# Designing a nanobody against an Opitutae acylphosphatase

The target is an acylphosphatase from Opitutae bacteria, possibly one domain of the full protein. The site spans several strands, a protruding loop, the chain's tail and a nearby helix. Everything said here about structures and binding comes from computed predictions, not measurements.

Target sequence: MVETVTHFTVYFEGHVQGVGFRLATFQLAKGYEVTGYVENLIDGRVQLELEGDREECLGLVRALSEEMAGFIRDKTRLESTRQPHWKKFTIR

Starting nanobody: QVQLVESGGGLVQAGGSLRLSCAASESTLSNYDLGWFRQAPGPEREFVATIRAEGGTTYYRNSVKGRFTISRDNAKNTVYLQMNNMKPEDTAVYYCAAKLVSYDTEGEPKIYWGQGTQVTVSS

Here is the predicted structure of the unmutated complex.
């Protein structure tokens, strides 16, 4: 039996680095059944990768987008289904 | 410590091409996200192109898409920027940058910068 999960890759653009974005994501993630990571990219974006039940992943993205709305100019989300890669949620 | 050295800058006519190289000494770049940035008089340093260590995914500033190509050669410990169809607006000091991907809750990961190479595009 092959278990799969929803996988999101989300890119945030704007004034998203140096404002506590990764910490806010990490704290919010504690309220959702998700694994993955959040990372500052060298180009100024923040990348969030998530795995879990689709509604849990959407819930985290919605909560983060609402909390950090003032910093986010644009958001891009890619979705797929795959076997799980991570056991916890981390900051990179 | 990562020490980065850029080369290949110079003077080029509009429409021309240049290829920048950035090599690291005594450090392996294979686990680093790499990028090219530039700074012209007035504006702050802006990203031009980045290439990730994992998967080799590239990302470009909109104004250079289709004209510039970033690539890496891990065997030579080098990242390149091929700049084609150059415009006067591309005139700047170009900097190579490297960032190690962090896997824990450390603070902000360090970005290593080269000293820069001047690129001038004449009209």

Numbering is sequential along each chain and follows no antibody scheme. All mutations are in the binder, and each candidate is made from the current lead, the best design so far.

In the starting model, binder F37, T50, K99 and I111 surround target I42, while binder F47, T50 and Y59 meet target D43. Binder R52 and K99 form salt bridges with target E39, and binder E108 forms one with target R22.

## Candidate 1

What does R52→M/Y59→E/Y103→F do to the starting design?

It is strongly disfavored by the calculation, which finds no reliable pose. In CDR2, methionine cannot keep the arginine's salt bridge to target E39 or its hydrogen bond to Q47. Glutamate puts negative charge where tyrosine lay against target D43 and R45. Either may outweigh the mild change to the CDR3 ring beside target R92.

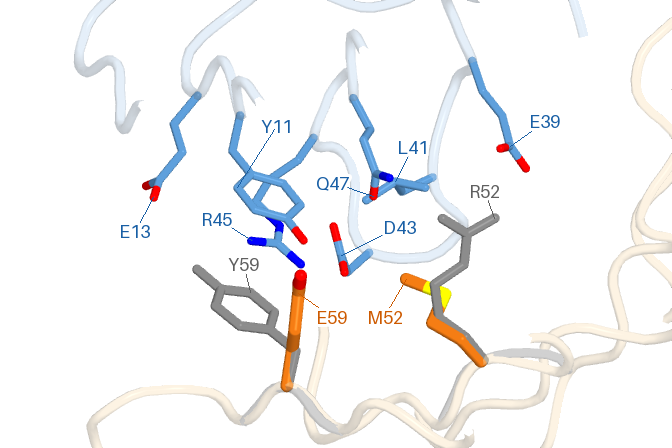
Y59→E/R52→M overlaid on the earlier pose near target E39, D43, R45 and Q47, with old side chains gray, new ones orange and target residues blue. Each close-up shows one of several predicted models, with close polar atoms joined by dashes; a bond that most other predictions lack is treated as absent in the text.

## Candidate 2

How does Y59→T/A97→P/Y103→H/E108→D fare?

It ranks far lower, with no dependable placement. Binder E108 pairs with target R22 and hydrogen-bonds to N40, and the shorter aspartate may not reach them. Threonine offers little of binder Y59's packing surface, histidine alters the ring against target R92, and proline constrains the base of CDR3. Their effects cannot be separated.

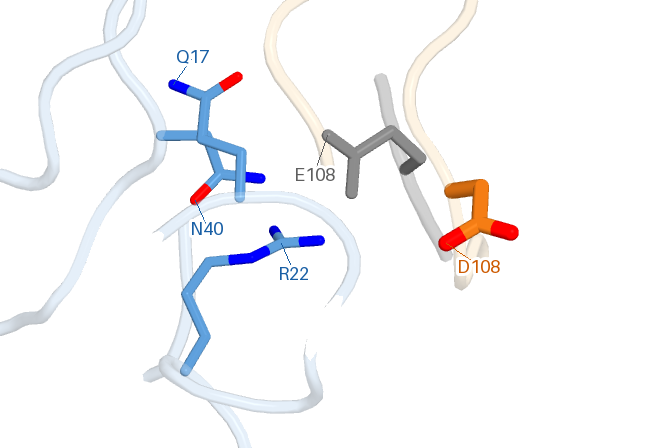
E108→D with target Q17, R22 and N40.

## Candidate 3

What follows from Y103→G/T105→S/E106→G/K110→P, all in CDR3?

This candidate is predicted to bind more tightly and becomes the current lead. The mutated positions gain no contacts: glycine 103 only grazes target R92, where tyrosine packed, and serine 105 brushes target I91 as threonine did. Positions 106 and 110 remain unengaged.

Flexible glycines and a rigid proline may let the loop settle differently, but no single mutation can be credited. Elsewhere in this lead, binder Y59 hydrogen-bonds to target E13.

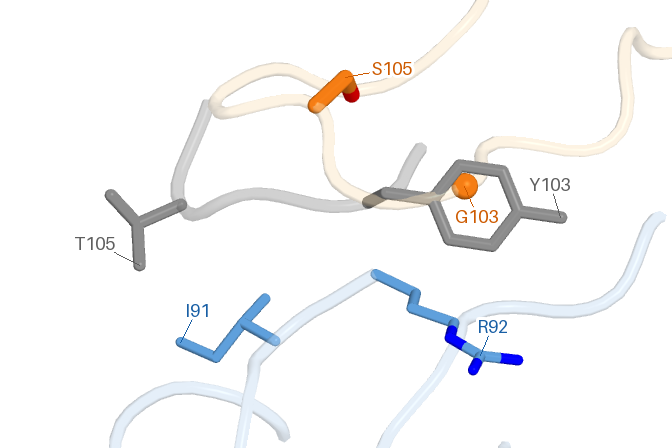
Y103→G/T105→S with target I91 and R92.

## Candidate 4

Where does E54→D/T57→Y/P110→K rank?

Far behind the current lead, and the model cannot place it with confidence. The two CDR2 positions and binder P110 have no steady target contacts, so lost contacts do not explain this. Restoring lysine may undo a useful loop shape, or the larger tyrosine may disturb CDR2.

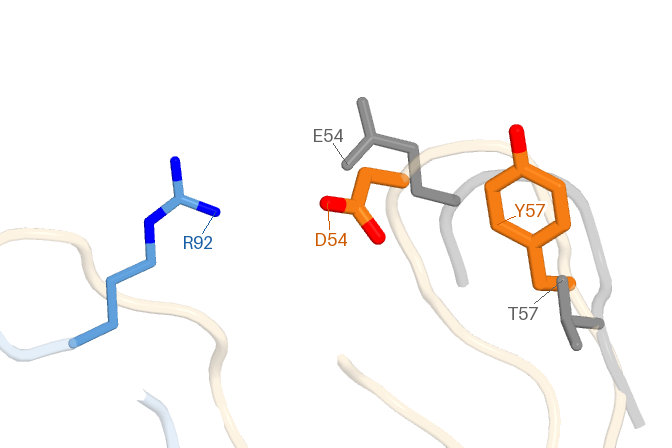
E54→D/T57→Y with target R92.

## Candidate 5

What is the effect of L29→I/G55→L/S102→G/S105→T?

It ranks about level, so the current lead stays. Positions 29 in CDR1 and 55 in CDR2 make no lasting contact before or after. The CDR3 mutations give up faint touches on target R92 and I91, which seem to matter little.

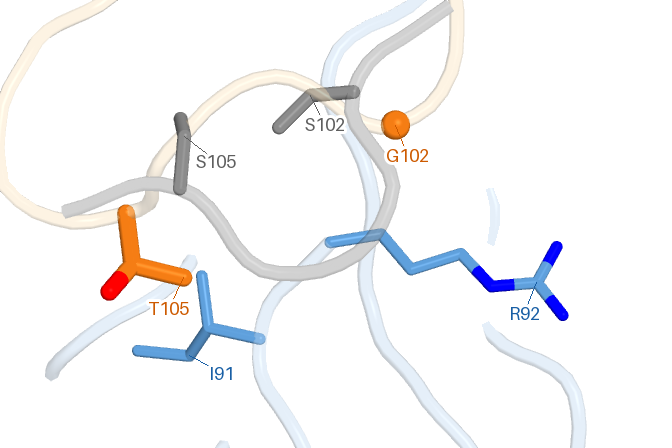
S105→T/S102→G with target I91 and R92, the old binder overlaid on the new pose.

## Candidate 6

How does T28→P/T57→S/L100→R/S102→A compare?

The prediction is essentially unchanged, and these mutations are not kept. Binder positions 28, 57 and 100 find no steady partner, even with the new positive charge at 100. Alanine 102 skims target R92 as serine did, suggesting that the hydroxyl contributes little.

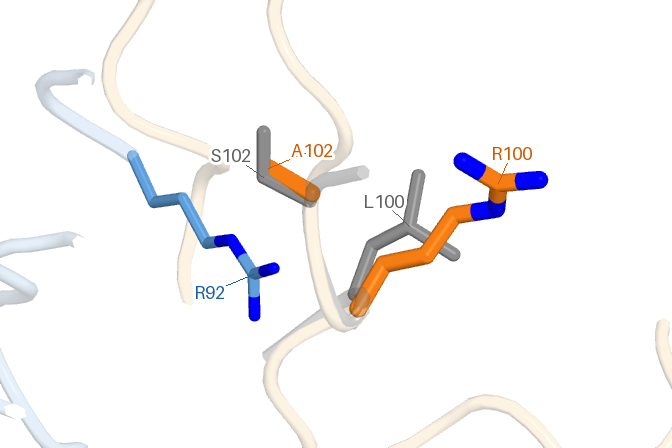
S102→A/L100→R with target R92.

## Candidate 7

What happens with G35→A/Y59→K/G103→T?

It is predicted to bind much more weakly, and its pose is uncertain. Binder Y59 hydrogen-bonds to target E13 while packing against D43 and R45. Lysine might suit the two acids, but it lacks the flat ring and brings positive charge near target R45. The other mutations add side chains where glycines lightly touched target I42 and R92.

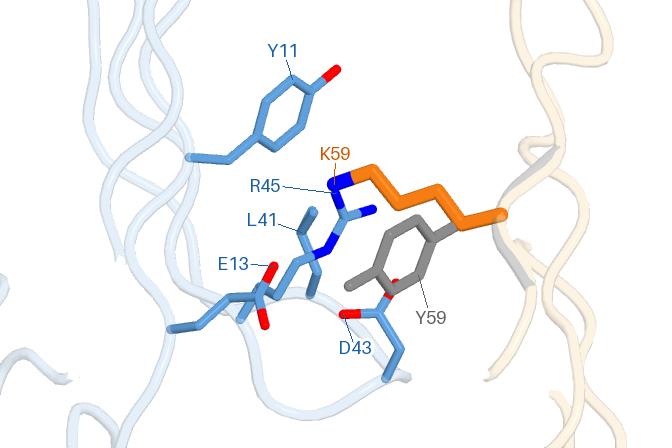
Y59→K overlaid on the earlier pose near target E13, D43 and R45.

## Candidate 8

What does the calculation make of Y59→R/K99→L/S102→V?

It ranks the candidate far lower and settles on no convincing pose. Binder K99, in CDR3, packs on target I42 and hydrogen-bonds to the backbone of N40. Leucine could supply the packing, but its side chain cannot donate that bond. Arginine also removes the ring at 59, while valine adds a branch near target R92.

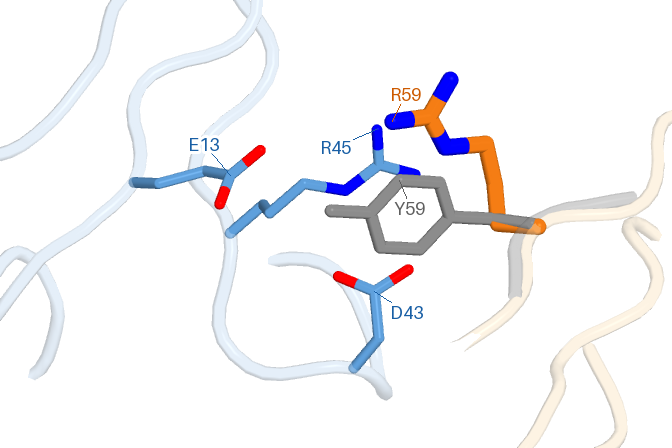
Y59→R overlaid on the earlier pose near target E13, D43 and R45.

## Candidate 9

How does A98→K/K99→Y/S102→D perform?

It comes out far behind in the prediction, without a trustworthy pose. Moving lysine one position along probably points its amine away from the backbone of target N40, and a rigid tyrosine may fit poorly against I42. Aspartate 102 could in principle pair with target R92, but nothing here shows that it does.

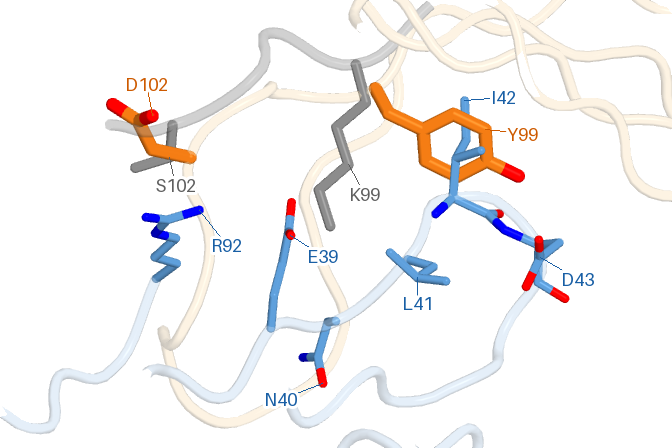
K99→Y/S102→D overlaid on the earlier pose near target N40, I42 and R92.

## Candidate 10

What comes of T28→P/L100→K/G107→E/I111→T?

The calculation has no clear preference, and the current lead is retained. Threonine 111 packs against target I42 as isoleucine did, so a smaller branched residue seems adequate. The other mutated positions make no steady contact. Binder G106 gains a backbone-to-backbone hydrogen bond with target I91, with no evident net benefit.

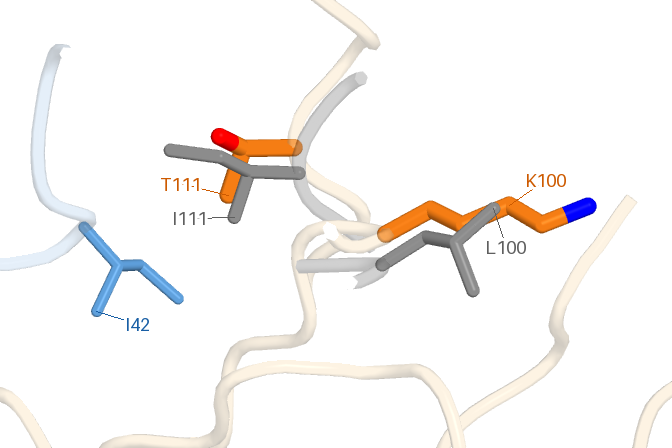
I111→T/L100→K with target I42.

## Candidate 11

What does L34→D/G35→F/G103→S do?

It is predicted to bind far worse, and no clear pose emerges. Binder L34 and G35, in CDR1, sit at the edge of contact with target I42. Position 34 usually faces a nanobody's core, where a charge is costly, and phenylalanine may crowd the space that receives target I42. Serine near target R92 is a smaller change.

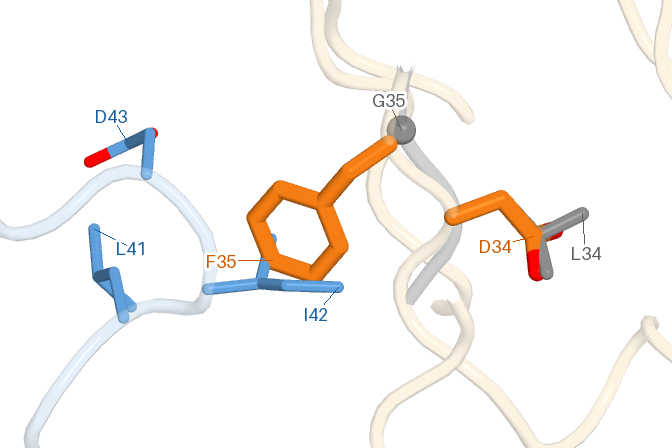
G35→F/L34→D overlaid on the earlier pose near target L41, I42 and D43.

## Candidate 12

Where does G35→K/G103→E/E108→S land?

Far below the current lead, with its placement unresolved. Serine cannot form binder E108's salt bridge with target R22, and lysine puts a long, charged chain near hydrophobic target I42. Any attraction between glutamate 103 and target R92 appears insufficient to compensate.

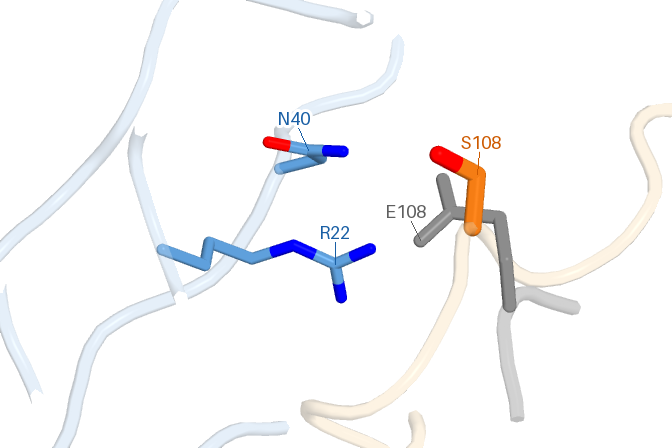
E108→S overlaid on the earlier pose near target R22 and N40.

## Candidate 13

How is T50→Y/Y59→R/A98→V/K99→L judged?

The calculation heavily disfavors it and gives no secure pose. Binder T50, in CDR2, packs against target I42 and D43 and hydrogen-bonds to D43. Tyrosine keeps a hydroxyl but holds it much farther out. With binder Y59 and K99 also replaced and A98 enlarged, several contacts around this target loop are at risk together.

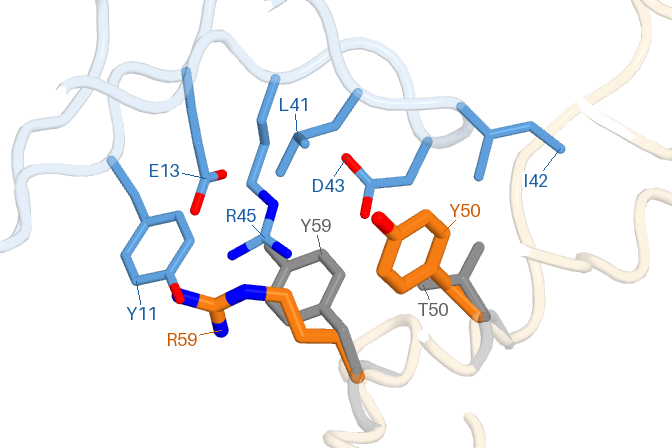
T50→Y/Y59→R overlaid on the earlier pose near target E13, I42, D43 and R45.

## Candidate 14

What results from T50→A/R52→T/Y59→F, all in CDR2?

Predicted binding is much weaker, and the pose is in doubt. Alanine loses the hydroxyl that bonds to target D43, threonine lacks the charge and reach for target E39 and Q47, and phenylalanine cannot hydrogen-bond to target E13. Keeping the ring at 59 is apparently not enough when these polar groups go together.

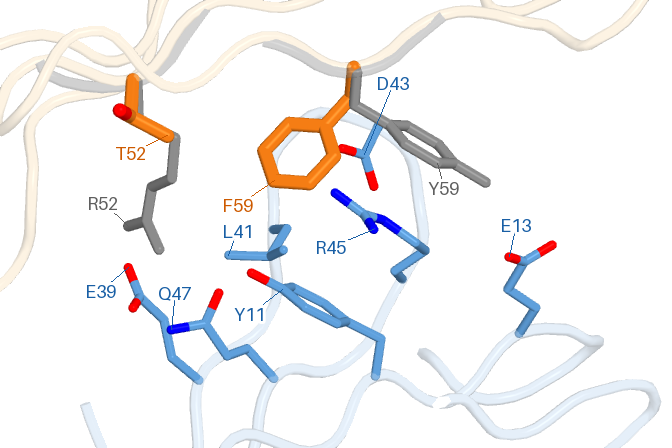
Y59→F/R52→T overlaid on the earlier pose near target E13, E39, R45 and Q47.

## Candidate 15

How does V101→E/S102→G/G103→Q fare?

It is favored by the calculation and becomes the current lead. Position 102 trades a slight touch on target R92 for a backbone hydrogen bond to E39. Glutamate 101 brushes target E39, where valine had no steady contact, and glutamine 103 lightly meets target I91 as well as R92.

The new bond may help, but S102→G also appears in candidate 5 without that bond or any gain. The benefit therefore seems to depend on the neighboring CDR3 residues.

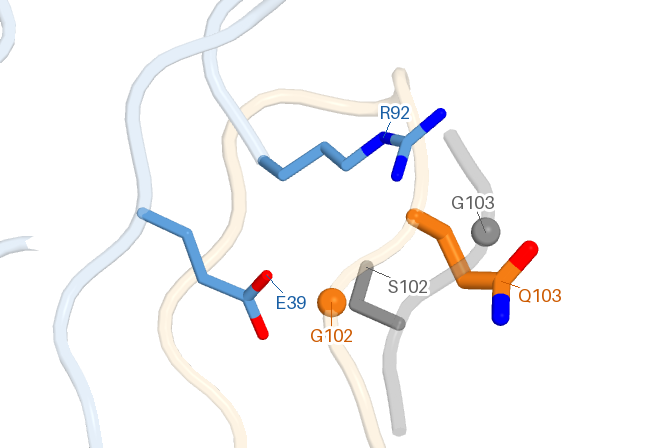
S102→G/G103→Q with target E39 and R92.

## Candidate 16

What is the effect of T50→A/R52→N/Y59→N/G102→D?

It falls far behind in the prediction, with no reliable arrangement. Binder R52 now packs on target L41 besides bonding to E39 and Q47, a combination that short, neutral asparagine is unlikely to match. The hydroxyl at 50 and the ring at 59 are also lost. Aspartate may disturb the backbone bond at 102 and repel target E39.

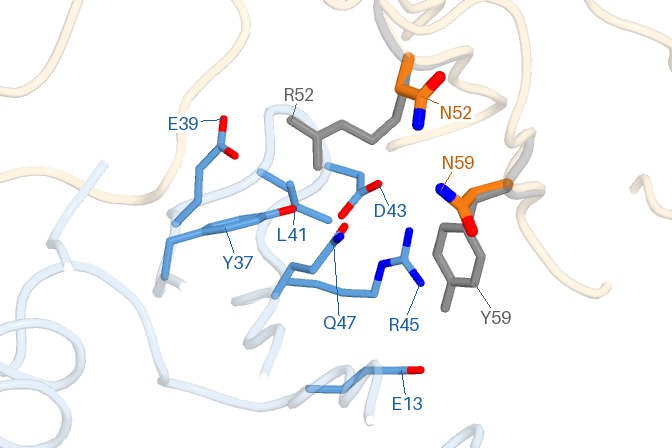
Y59→N/R52→N overlaid on the earlier pose near target E13, E39, L41 and Q47.

## Candidate 17

What happens with T50→I/A97→W/K99→L?

The candidate ranks much lower and cannot be positioned with confidence. More hydrophobic surface might seem to suit target I42, but these side chains cannot make binder T50's hydrogen bond to target D43 or binder K99's to the backbone of target N40. Tryptophan may also be too large where alanine just reached target I42.

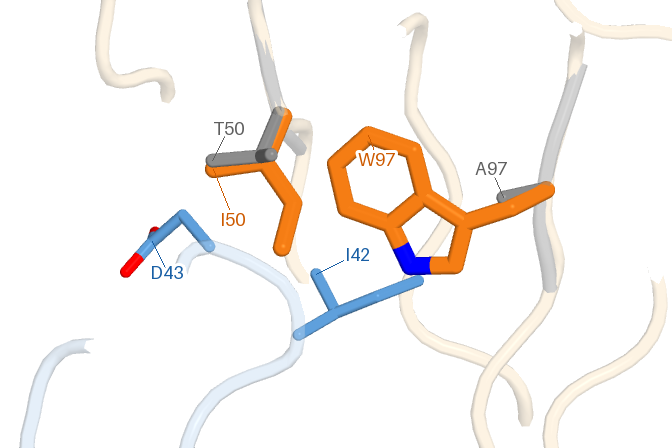
T50→I/A97→W overlaid on the earlier pose near target I42 and D43.

## Candidate 18

How does D33→N/L34→A/Y59→I/I111→F compare?

It is predicted to bind much worse, with no well-supported pose. Asparagine should ease the repulsion between binder D33, in CDR1, and target E39, but any benefit is hidden. Isoleucine 59 cannot hydrogen-bond to target E13, alanine 34 may leave a gap in the core, and phenylalanine 111 adds bulk near target I42.

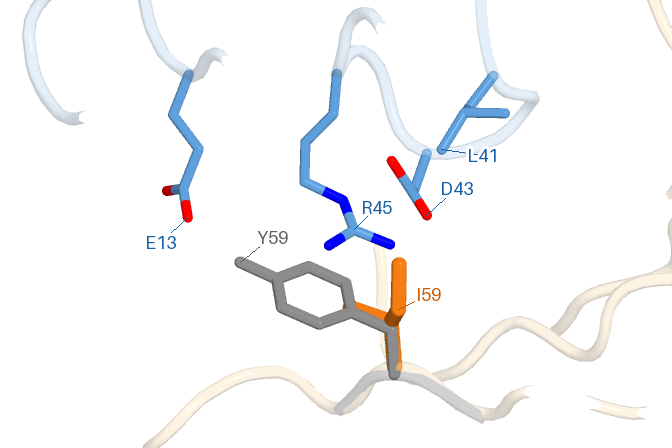
Y59→I overlaid on the earlier pose near target E13, D43 and R45.

## The resulting design

Candidate 15 is the best overall. Relative to the start it carries V101→E/S102→G/Y103→Q/T105→S/E106→G/K110→P, all in CDR3. It ranks far higher than the starting design, though its predicted interface is only moderately confident.

Final nanobody: QVQLVESGGGLVQAGGSLRLSCAASESTLSNYDLGWFRQAPGPEREFVATIRAEGGTTYYRNSVKGRFTISRDNAKNTVYLQMNNMKPEDTAVYYCAAKLEGQDSGGEPPIYWGQGTQVTVSS

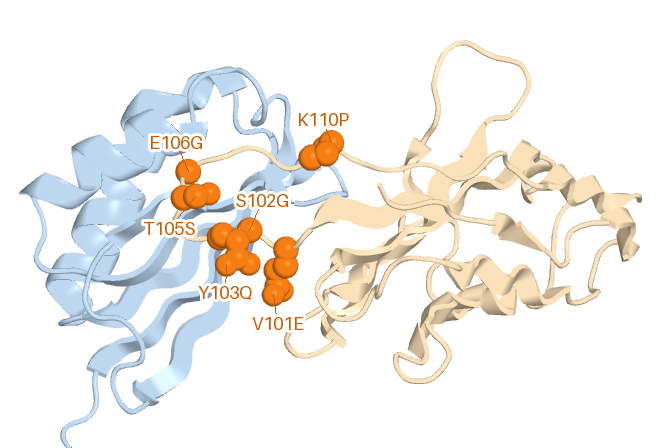
The final complex, with the target pale blue, the binder pale orange and side chains that differ from the start as orange spheres.

## What this target wants from a binder

The predictions favor combining packing with hydrogen bonds around target I42 and D43. Binder framework residues F37 and F47 provide aromatic surfaces, T50 a short hydroxyl-bearing side chain, and K99 a long chain whose amine reaches the backbone of target N40. Alongside them, binder R52 supplies positive charge for target E39, and Y59 offers a ring to target D43 and R45 and a hydroxyl to E13.

In CDR3, the model favors acids facing the target's arginines: binder E108 with R22, and D104 with R92. Binder D104 also hydrogen-bonds to target T90. The backbones of binder G102, G106 and G107 bond to target E39, I91 and R22, respectively. Both predicted gains come from reshaping this loop.

The calculations argue against replacing binder T50, R52, Y59, K99 or E108, altering L34, or enlarging G35, A97 or A98 near target I42. Every such candidate ranks far lower, but each carries several mutations, so the importance of any one position remains an inference.